Scientist: The target is a MarR family DNA-binding transcriptional regulator from Bacteroidota.

Target sequence: MKSNEFTIDYHLRSTWLAVQKMFNEQAAQFNSTMVMGFTLLSIDPKSGTPSTSLGPKMGIEPTSLSRTLKNLEERGLIARKPNPEDGRSVLIILTDEGLKMRDVSKQVVLKFNEAINEKITAEEMSIFLKVIQKVNSITSDKKLFNKNKEPQF

Starting nanobody sequence: QVQLQESGGGLVQPGGSLRLSCAASGFTLFIYDTSWVRQAPGEGREWVSSIEMDSGSTFYAKSVKGRFTIARDNVKNTLYLLMDSLKSDDTAVYYCAKGHPRGGGELTSWGQGTQVTVSS

Predicted starting complex, target first:
């Protein structure tokens, strides 16, 4: 019986890996990666974004983010400025070349989502979003794996 | 068939509030940048506000910043404009559209508009 292969975590992982492969193949045409493209898209193009906000926004580890930001800076796509609102973080801003690459990344994402829209109805998408929101709520439930659900005395 | 339908306009006194809605059908709204634009009688169209497809970043014209809030509900496939502290200068037909001026300046797929009138 293959029903065990249809858990939600299996489907999410399998589908995400396919999406990741597709985006990395497209990004390679610009000497870039999916993560670089998504990082650029996560930066506010007008005001920039504090570095401390990018990791949570993208759902990646601080060390992976730091490596990505270093690569983007070395390529002249971002700059770092002191954050006047928080001295413990830097403000990540897009350079002119960073803005151009951000637009390229945006068009790749748009093309994929337009293809999705041609195949998936608005009703199906609405149901999918409701399901994903419930899954996200479950993953954020601190009580899911809590060994001591009752007060210990 | 791609359609955008605005609603929520009306007559309101200066200082009042309105919430405009733009229901999308035939396409998924959040895969595009989307904007509110207004047109006062005898004038050209004036960009009001935009929300970016992927990041959800919001942008406002100087004339409305701090008073208007753009939002979207992806499950309901609907774009909103919450207008507070309305002034007579805000009187216009309000349209929603696909696009964002910073994304190439192309605004397409306009709705029919909803009238907002601010008068005492």
């Amino acid at each position: 019986m293959k029903s065990n292969e249809f858990t939600i975590d299996y489907h999410l992982r399998s589908t995400w890996l396919a999406v990741q492969k597709m985006f990395n193949e497209q990004a390679a045409q610009f000497n870039s990666t999916m993560v670089m493209g998504f990082t650029l898209l996560s930066i506010d193009p007008k005001s920039g974004t504090p570095s401390t906000s990018l990791g949570p926004k993208m759902g990646i580890e601080p060390t992976s983010l730091s490596r990505t930001l270093k690569n983007l800076e070395e390529r002249g796509l971002i700059a770092r400025k002191p954050n006047p609102e928080d001295g413990r973080s830097v403000l990540i801003i897009l350079t002119d070349e960073g803005l151009k690459m951000r637009d390229v990344s945006k068009q790749v994402v748009l093309k994929f989502n337009e293809a999705i829209n041609e195949k998936i109805t608005a009703e199906e998408m609405s149901i999918f979003l409701k399901v994903i929101q419930k899954v996200n709520s479950i993953t954020s439930d601190k009580k899911l794996f809590n060994k001591n659900k009752e007060p210990q005395f | 068939q791609v359609q955008l339908q605005e609603s929520g306009g009306g007559l309101v006194q200066p200082g009042g509030s309105l919430r405009l809605s733009c229901a999308a059908s035939g396409f998924t709204l959040f895969i595009y940048d989307t904007s509110w634009v207004r047109q006062a009688p005898g004038e050209g169209r004036e960009w009001v506000s935009s929300i970016e497809m992927d990041s959800g970043s919001t942008f406002y014209a100087k004339s409305v910043k701090g008073r208007f809030t753009i939002a979207r509900d992806n499950v309901k496939n609907t774009l909103y404009l919450l207008m507070d502290s309305l002034k007579s200068d805000d009187t216009a037909v309000y349209y929603c559209a696909k696009g964002h001026p910073r994304g190439g300046g192309e605004l397409t797929s306009w709705g029919q508009g909803t009238q907002v009138t601010v008068s005492s």

None of these binders has been made or tested, so all structures and binding effects are predictions.

The first round is I31A. Binder I31, in CDR1, rests against target N113 and N117. How does predicted affinity change?

Colleague: Predicted affinity falls, so I31 stays. No reliable binding pose emerges for the variant. Alanine may be too short to cover that patch of target helix.

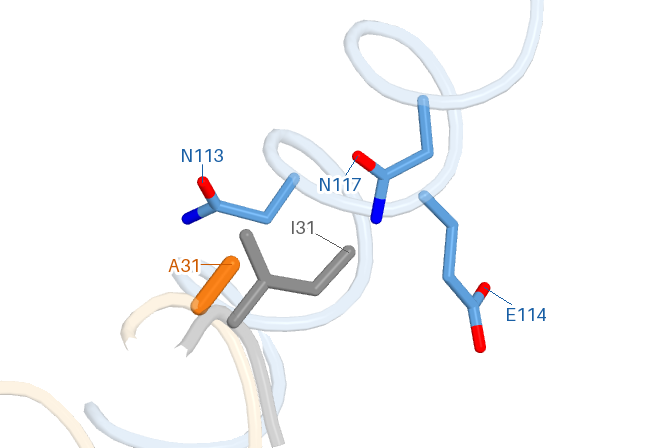
I31A near target N113, E114 and N117, with the old side chain gray, the new one orange and target residues blue. The close-ups each come from a single predicted structure, whose polar contacts are dashed; a bond that most other predictions lack is treated as absent in the text.

Scientist: Binder M53, in CDR2, lies against target K106 and L110. Imagine a version differing only by M53I. How would its computed affinity compare?

Colleague: It comes out higher, making this the best design so far. I53 only grazes K106, but binder S55 gains backbone hydrogen bonds to target L41 and K57, and binder S57 bonds to target D44. The shorter side chain may let the loop settle closer.

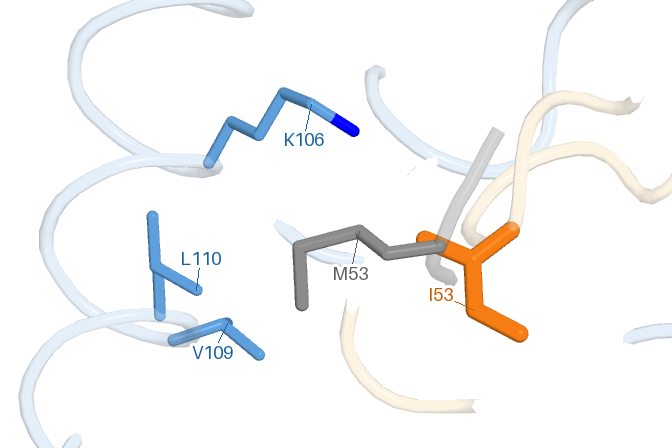
M53I beside target K106, V109 and L110.

Scientist: Binder T28, in CDR1, hydrogen-bonds to target N117. Is predicted binding tighter or looser after T28L?

Colleague: Looser, so T28 stays. Leucine touches target N117, A122 and M125, but has no hydroxyl for the hydrogen bond, which probably matters. Binder Y32 also loses its packing, and binder S55 its bond to target L41.

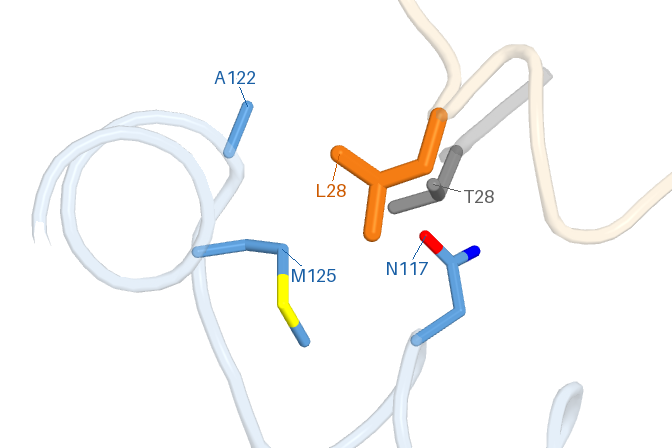
T28L with target N117, A122 and M125.

Scientist: In CDR1, F27 brushes target N117. In CDR2, D54 touches target L41 and pairs with K106, while F59 lies on target P45 and K46. Are F27S, D54G and F59R together expected to enhance or reduce affinity?

Colleague: They are expected to enhance it, and all three carry forward. S27 sits against N117, G54 gives up its salt bridge, and R59 forms one with target D44 while touching K46. That charge pair may help, but this round cannot separate the mutations.

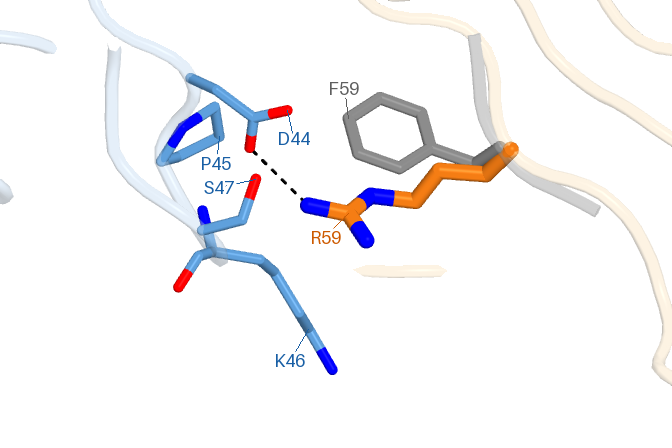
F59R beside target D44, P45, K46 and S47.

Scientist: In CDR2, E52 touches target P45 and forms salt bridges with target R102 and K106, while G54 skims target L41 and S42. The binder's own R102, in CDR3, sits near the similarly charged target K46. What do E52D, G54L and R102D do to predicted affinity?

Colleague: It falls, and none is kept. D102 pairs with K46 and L54 contacts L41 and K106, but D52 bridges only to target R102. Aspartate may be too short to reach both charges, though any of the three could be responsible.

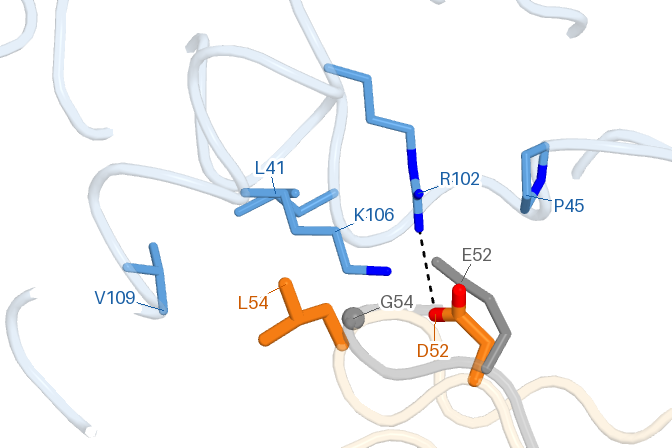
E52D and G54L near target L41, P45, R102 and K106.

Scientist: Binder S27 sits against target N117. Picture the best design so far with only S27F. How would its modelled affinity compare?

Colleague: It would be lower, so serine stays. Phenylalanine makes only glancing contact with target N117 and A122, and binder I31 loses target L110. A small residue here seems to help CDR1 lie against the helix.

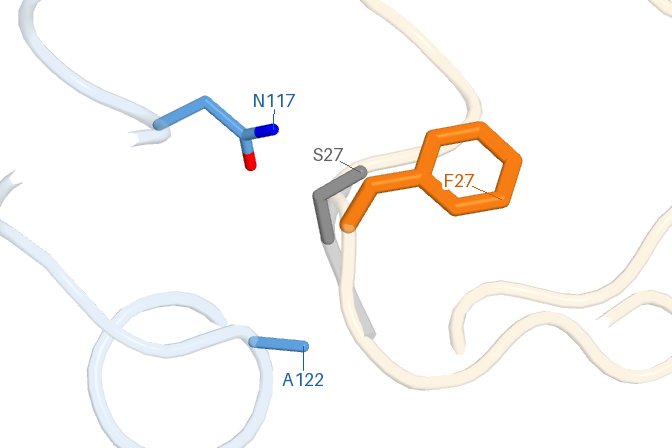
S27F with target N117 and A122.

Scientist: Binder D33, in CDR1, forms a salt bridge with target K106, and binder G54 skims target L41 and S42. Tighter or looser in the predictions after D33Y and G54Q?

Colleague: Much looser, and both are dropped. The variant cannot be placed with confidence. Replacing a charge partner of K106 with a bulky ring is a plausible cause, but glutamine may contribute.

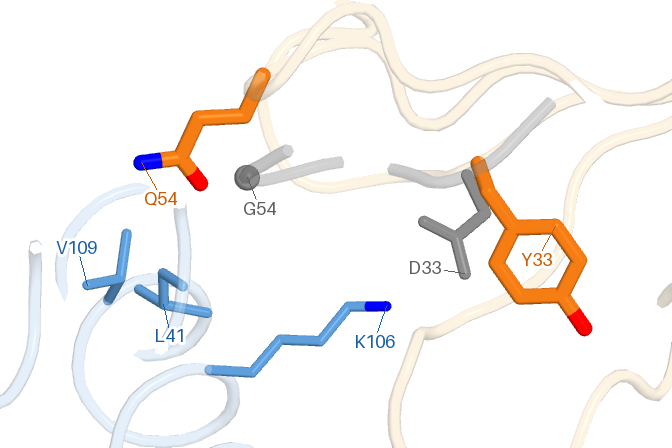
G54Q and D33Y, laid onto the earlier design's pose, near target L41, K106 and V109.

Scientist: Binder R59 pairs with target D44 and leans on K46. Is R59F expected to enhance or reduce affinity?

Colleague: It is expected to reduce it greatly, so R59 stays. Phenylalanine lies against target D44 and P45, the pose shifts, and binder T28 loses its backbone bond to target N117. This single mutation shows that arginine matters, probably because its charge anchors CDR2 to the target's loop.

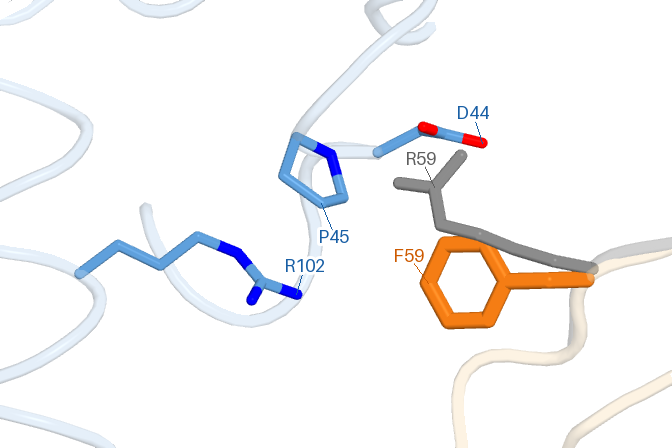
R59F near target D44, P45 and R102, with the old binder laid onto the new pose.

Scientist: Binder I31 now contacts target L110, N113 and E114, binder R59 pairs with target D44, and binder R102 is near target K46. Describe the change in predicted affinity from I31F, R59H and R102T.

Colleague: It falls sharply, and none carries forward. There is no dependable pose to interpret. Phenylalanine may crowd the helix, and mostly neutral histidine is probably a poor partner for D44, but their effects are not isolated.

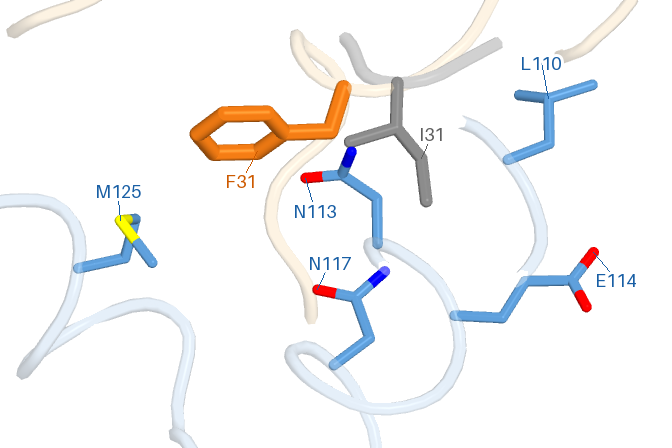
I31F with target L110, N113, E114 and N117.

Scientist: In CDR2, S55 shares a backbone hydrogen bond with target L41, S57 hydrogen-bonds to target D44, and R59 pairs with that same aspartate. Imagine S55N, S57Q and R59F together. How would computed affinity compare?

Colleague: It would be lower than for the best design so far, which stands. The pose shifts: N55 hardly reaches target S42 and K57, Q57 bonds to target K57 and the L41 backbone, and F59 rests on target D44 and P45. The new bonds may partly offset the lost salt bridge, since R59F alone costs more.

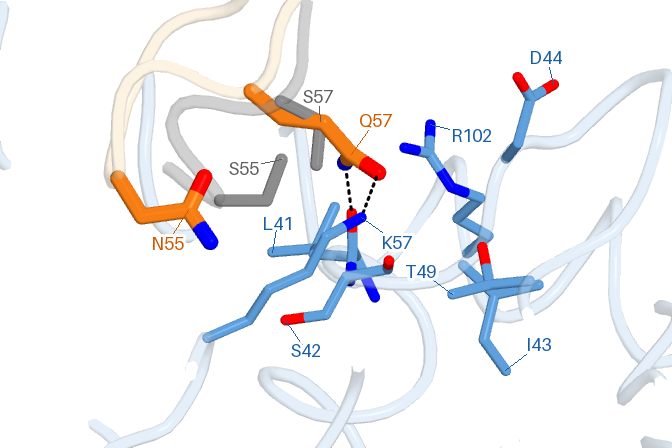
S55N and S57Q near target L41, S42, D44 and K57, with the old binder laid onto the new pose.

Scientist: Binder G54 only skims target L41 and S42. Is modelled binding tighter or looser after G54D?

Colleague: Neither, really, so this variant is not adopted. Aspartate touches L41 and pairs with target K106, but binder S27 and T28 lose contacts with target N117, and binder I53 comes off K106. The gains and losses may cancel.

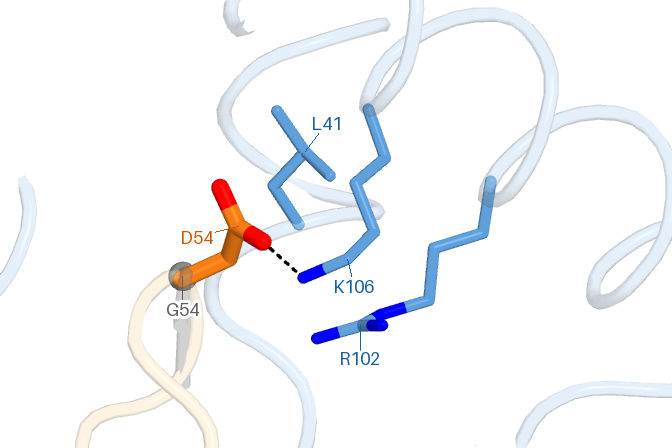
G54D beside target L41, R102 and K106.

Scientist: In CDR1, S27 touches target N117, Y32 lies on target L110 and E114 and hydrogen-bonds to the latter, and D33 pairs with target K106. Are S27R, Y32L and D33Y expected to enhance or reduce affinity?

Colleague: They are expected to reduce it greatly, and all are dropped. No trustworthy pose results. Both variants containing D33Y fare this way, which suggests the aspartate matters, although it is never changed alone.

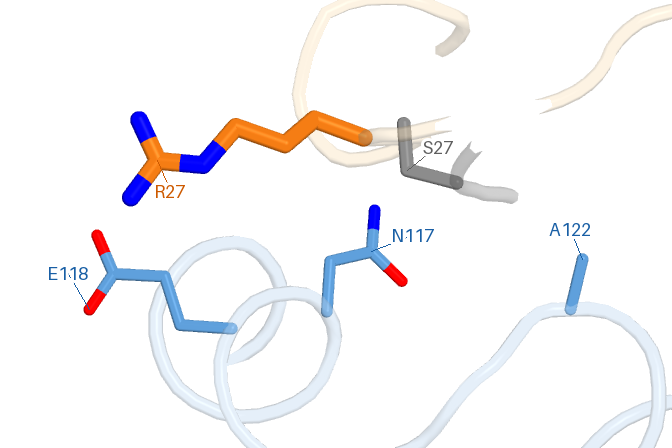
S27R, laid onto the earlier design's pose, near target N117, E118 and A122.

Scientist: Binder I31 sits against target L110, N113 and E114, and binder R59 engages target D44 and K46. How does predicted affinity respond to I31V with R59W?

Colleague: It drops steeply, so neither is kept. Valine touches target N113 and N117, tryptophan lies on target P45 and K46, and binder Y32 loses its packing on the helix. The missing D44 salt bridge is a likely cause, and the smaller valine may add to it.

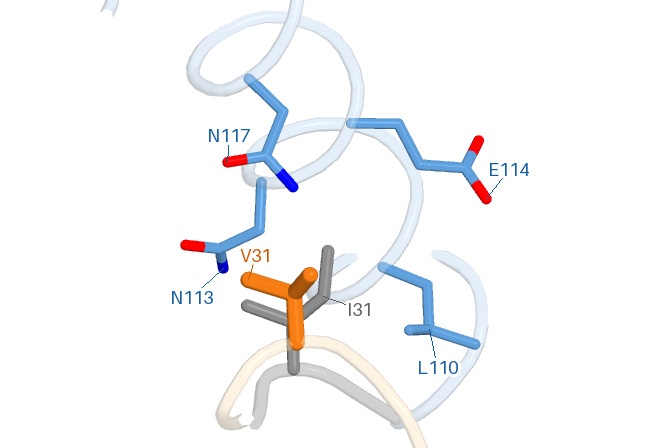
I31V with target L110, N113, E114 and N117.

Scientist: Binder G54 grazes target L41 and S42, while G103, in CDR3, has no stable contact with the target. Suppose the only mutations are G54D and G103L. How would predicted affinity compare?

Colleague: It would be higher, and this becomes the best design so far. D54 nestles against target L41 and K106, forming a salt bridge with the lysine, and L103 covers target P45 and K46. Since G54D alone changes little, the gain probably comes from leucine's added packing, perhaps helped by the aspartate.

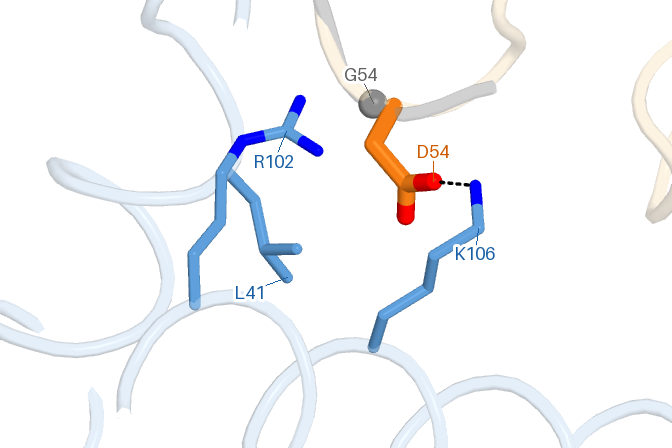
G54D near target L41, R102 and K106.

Scientist: Binder T28 hydrogen-bonds to target N117 through both backbone and side chain. Tighter or looser predicted binding after T28I?

Colleague: Far looser, so threonine stays. Isoleucine contacts target A122 and M125, and the bonds to N117 are gone. As with leucine, hydrophobic contact seems a poor substitute for polar anchoring here.

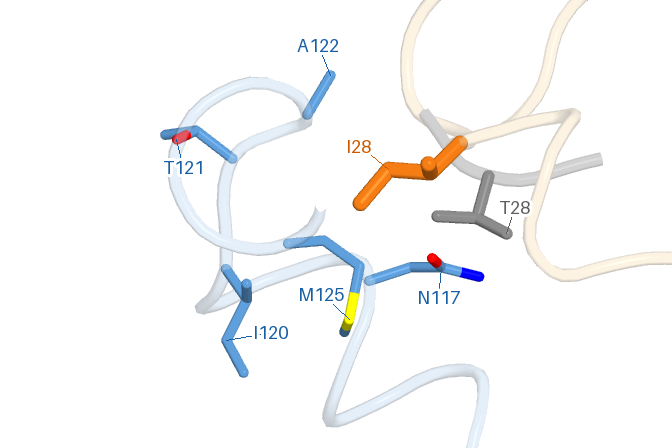
T28I beside target N117, A122 and M125.

Scientist: Binder E52 forms salt bridges with target R102 and K106. Is E52Q expected to enhance or reduce affinity?

Colleague: It is expected to reduce it greatly, and E52 stays. Glutamine loses both bridges and only brushes target P45 and R102. It is nearly the same size as glutamate, so the negative charge is probably what counts.

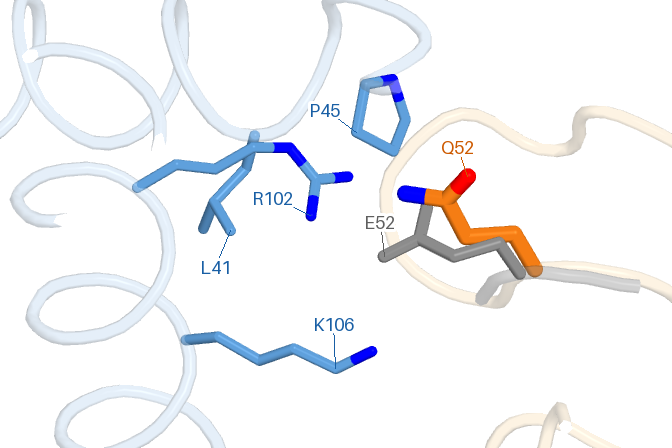
E52Q with target L41, P45, R102 and K106.

Scientist: Which design ranks best overall?

Colleague: The one carrying F27S, M53I, F59R and G103L, with position 54 back at its starting aspartate. Its predicted binding is far better than that of the start, though confidence in the modelled interface is only moderate.

Its sequence is: QVQLQESGGGLVQPGGSLRLSCAASGSTLFIYDTSWVRQAPGEGREWVSSIEIDSGSTRYAKSVKGRFTIARDNVKNTLYLLMDSLKSDDTAVYYCAKGHPRLGGELTSWGQGTQVTVSS

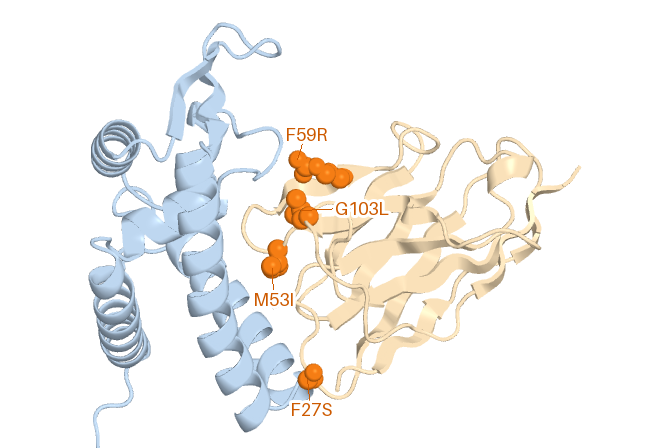
The whole final complex, with the target pale blue, the binder pale orange and side chains that differ from the start as orange spheres.

Scientist: So what does this target want from a binder?

Colleague: The predictions favor matched charges: binder E52 facing target R102 and K106, D33 also facing K106, and R59 facing target D44. Binder D54 fits that pattern but adds little alone.

Along the target helix from L110 to N117, they favor a small serine at binder position 27, a hydrogen-bonding threonine at 28 and isoleucine at 31, with Y32 packing alongside. In CDR2, isoleucine beats methionine at 53, and serines at 55 and 57 supply hydrogen bonds. Leucine at 103 covers target P45 and K46, while framework V75, never varied, contacts target S126, L129 and K130.

They argue against neutralizing binder E52, putting an aromatic ring at 27 or 59, shrinking 31 to alanine or making 28 hydrophobic. Extra packing appears useful where the binder has no steady contact, and costly where it replaces a salt bridge or hydrogen bond.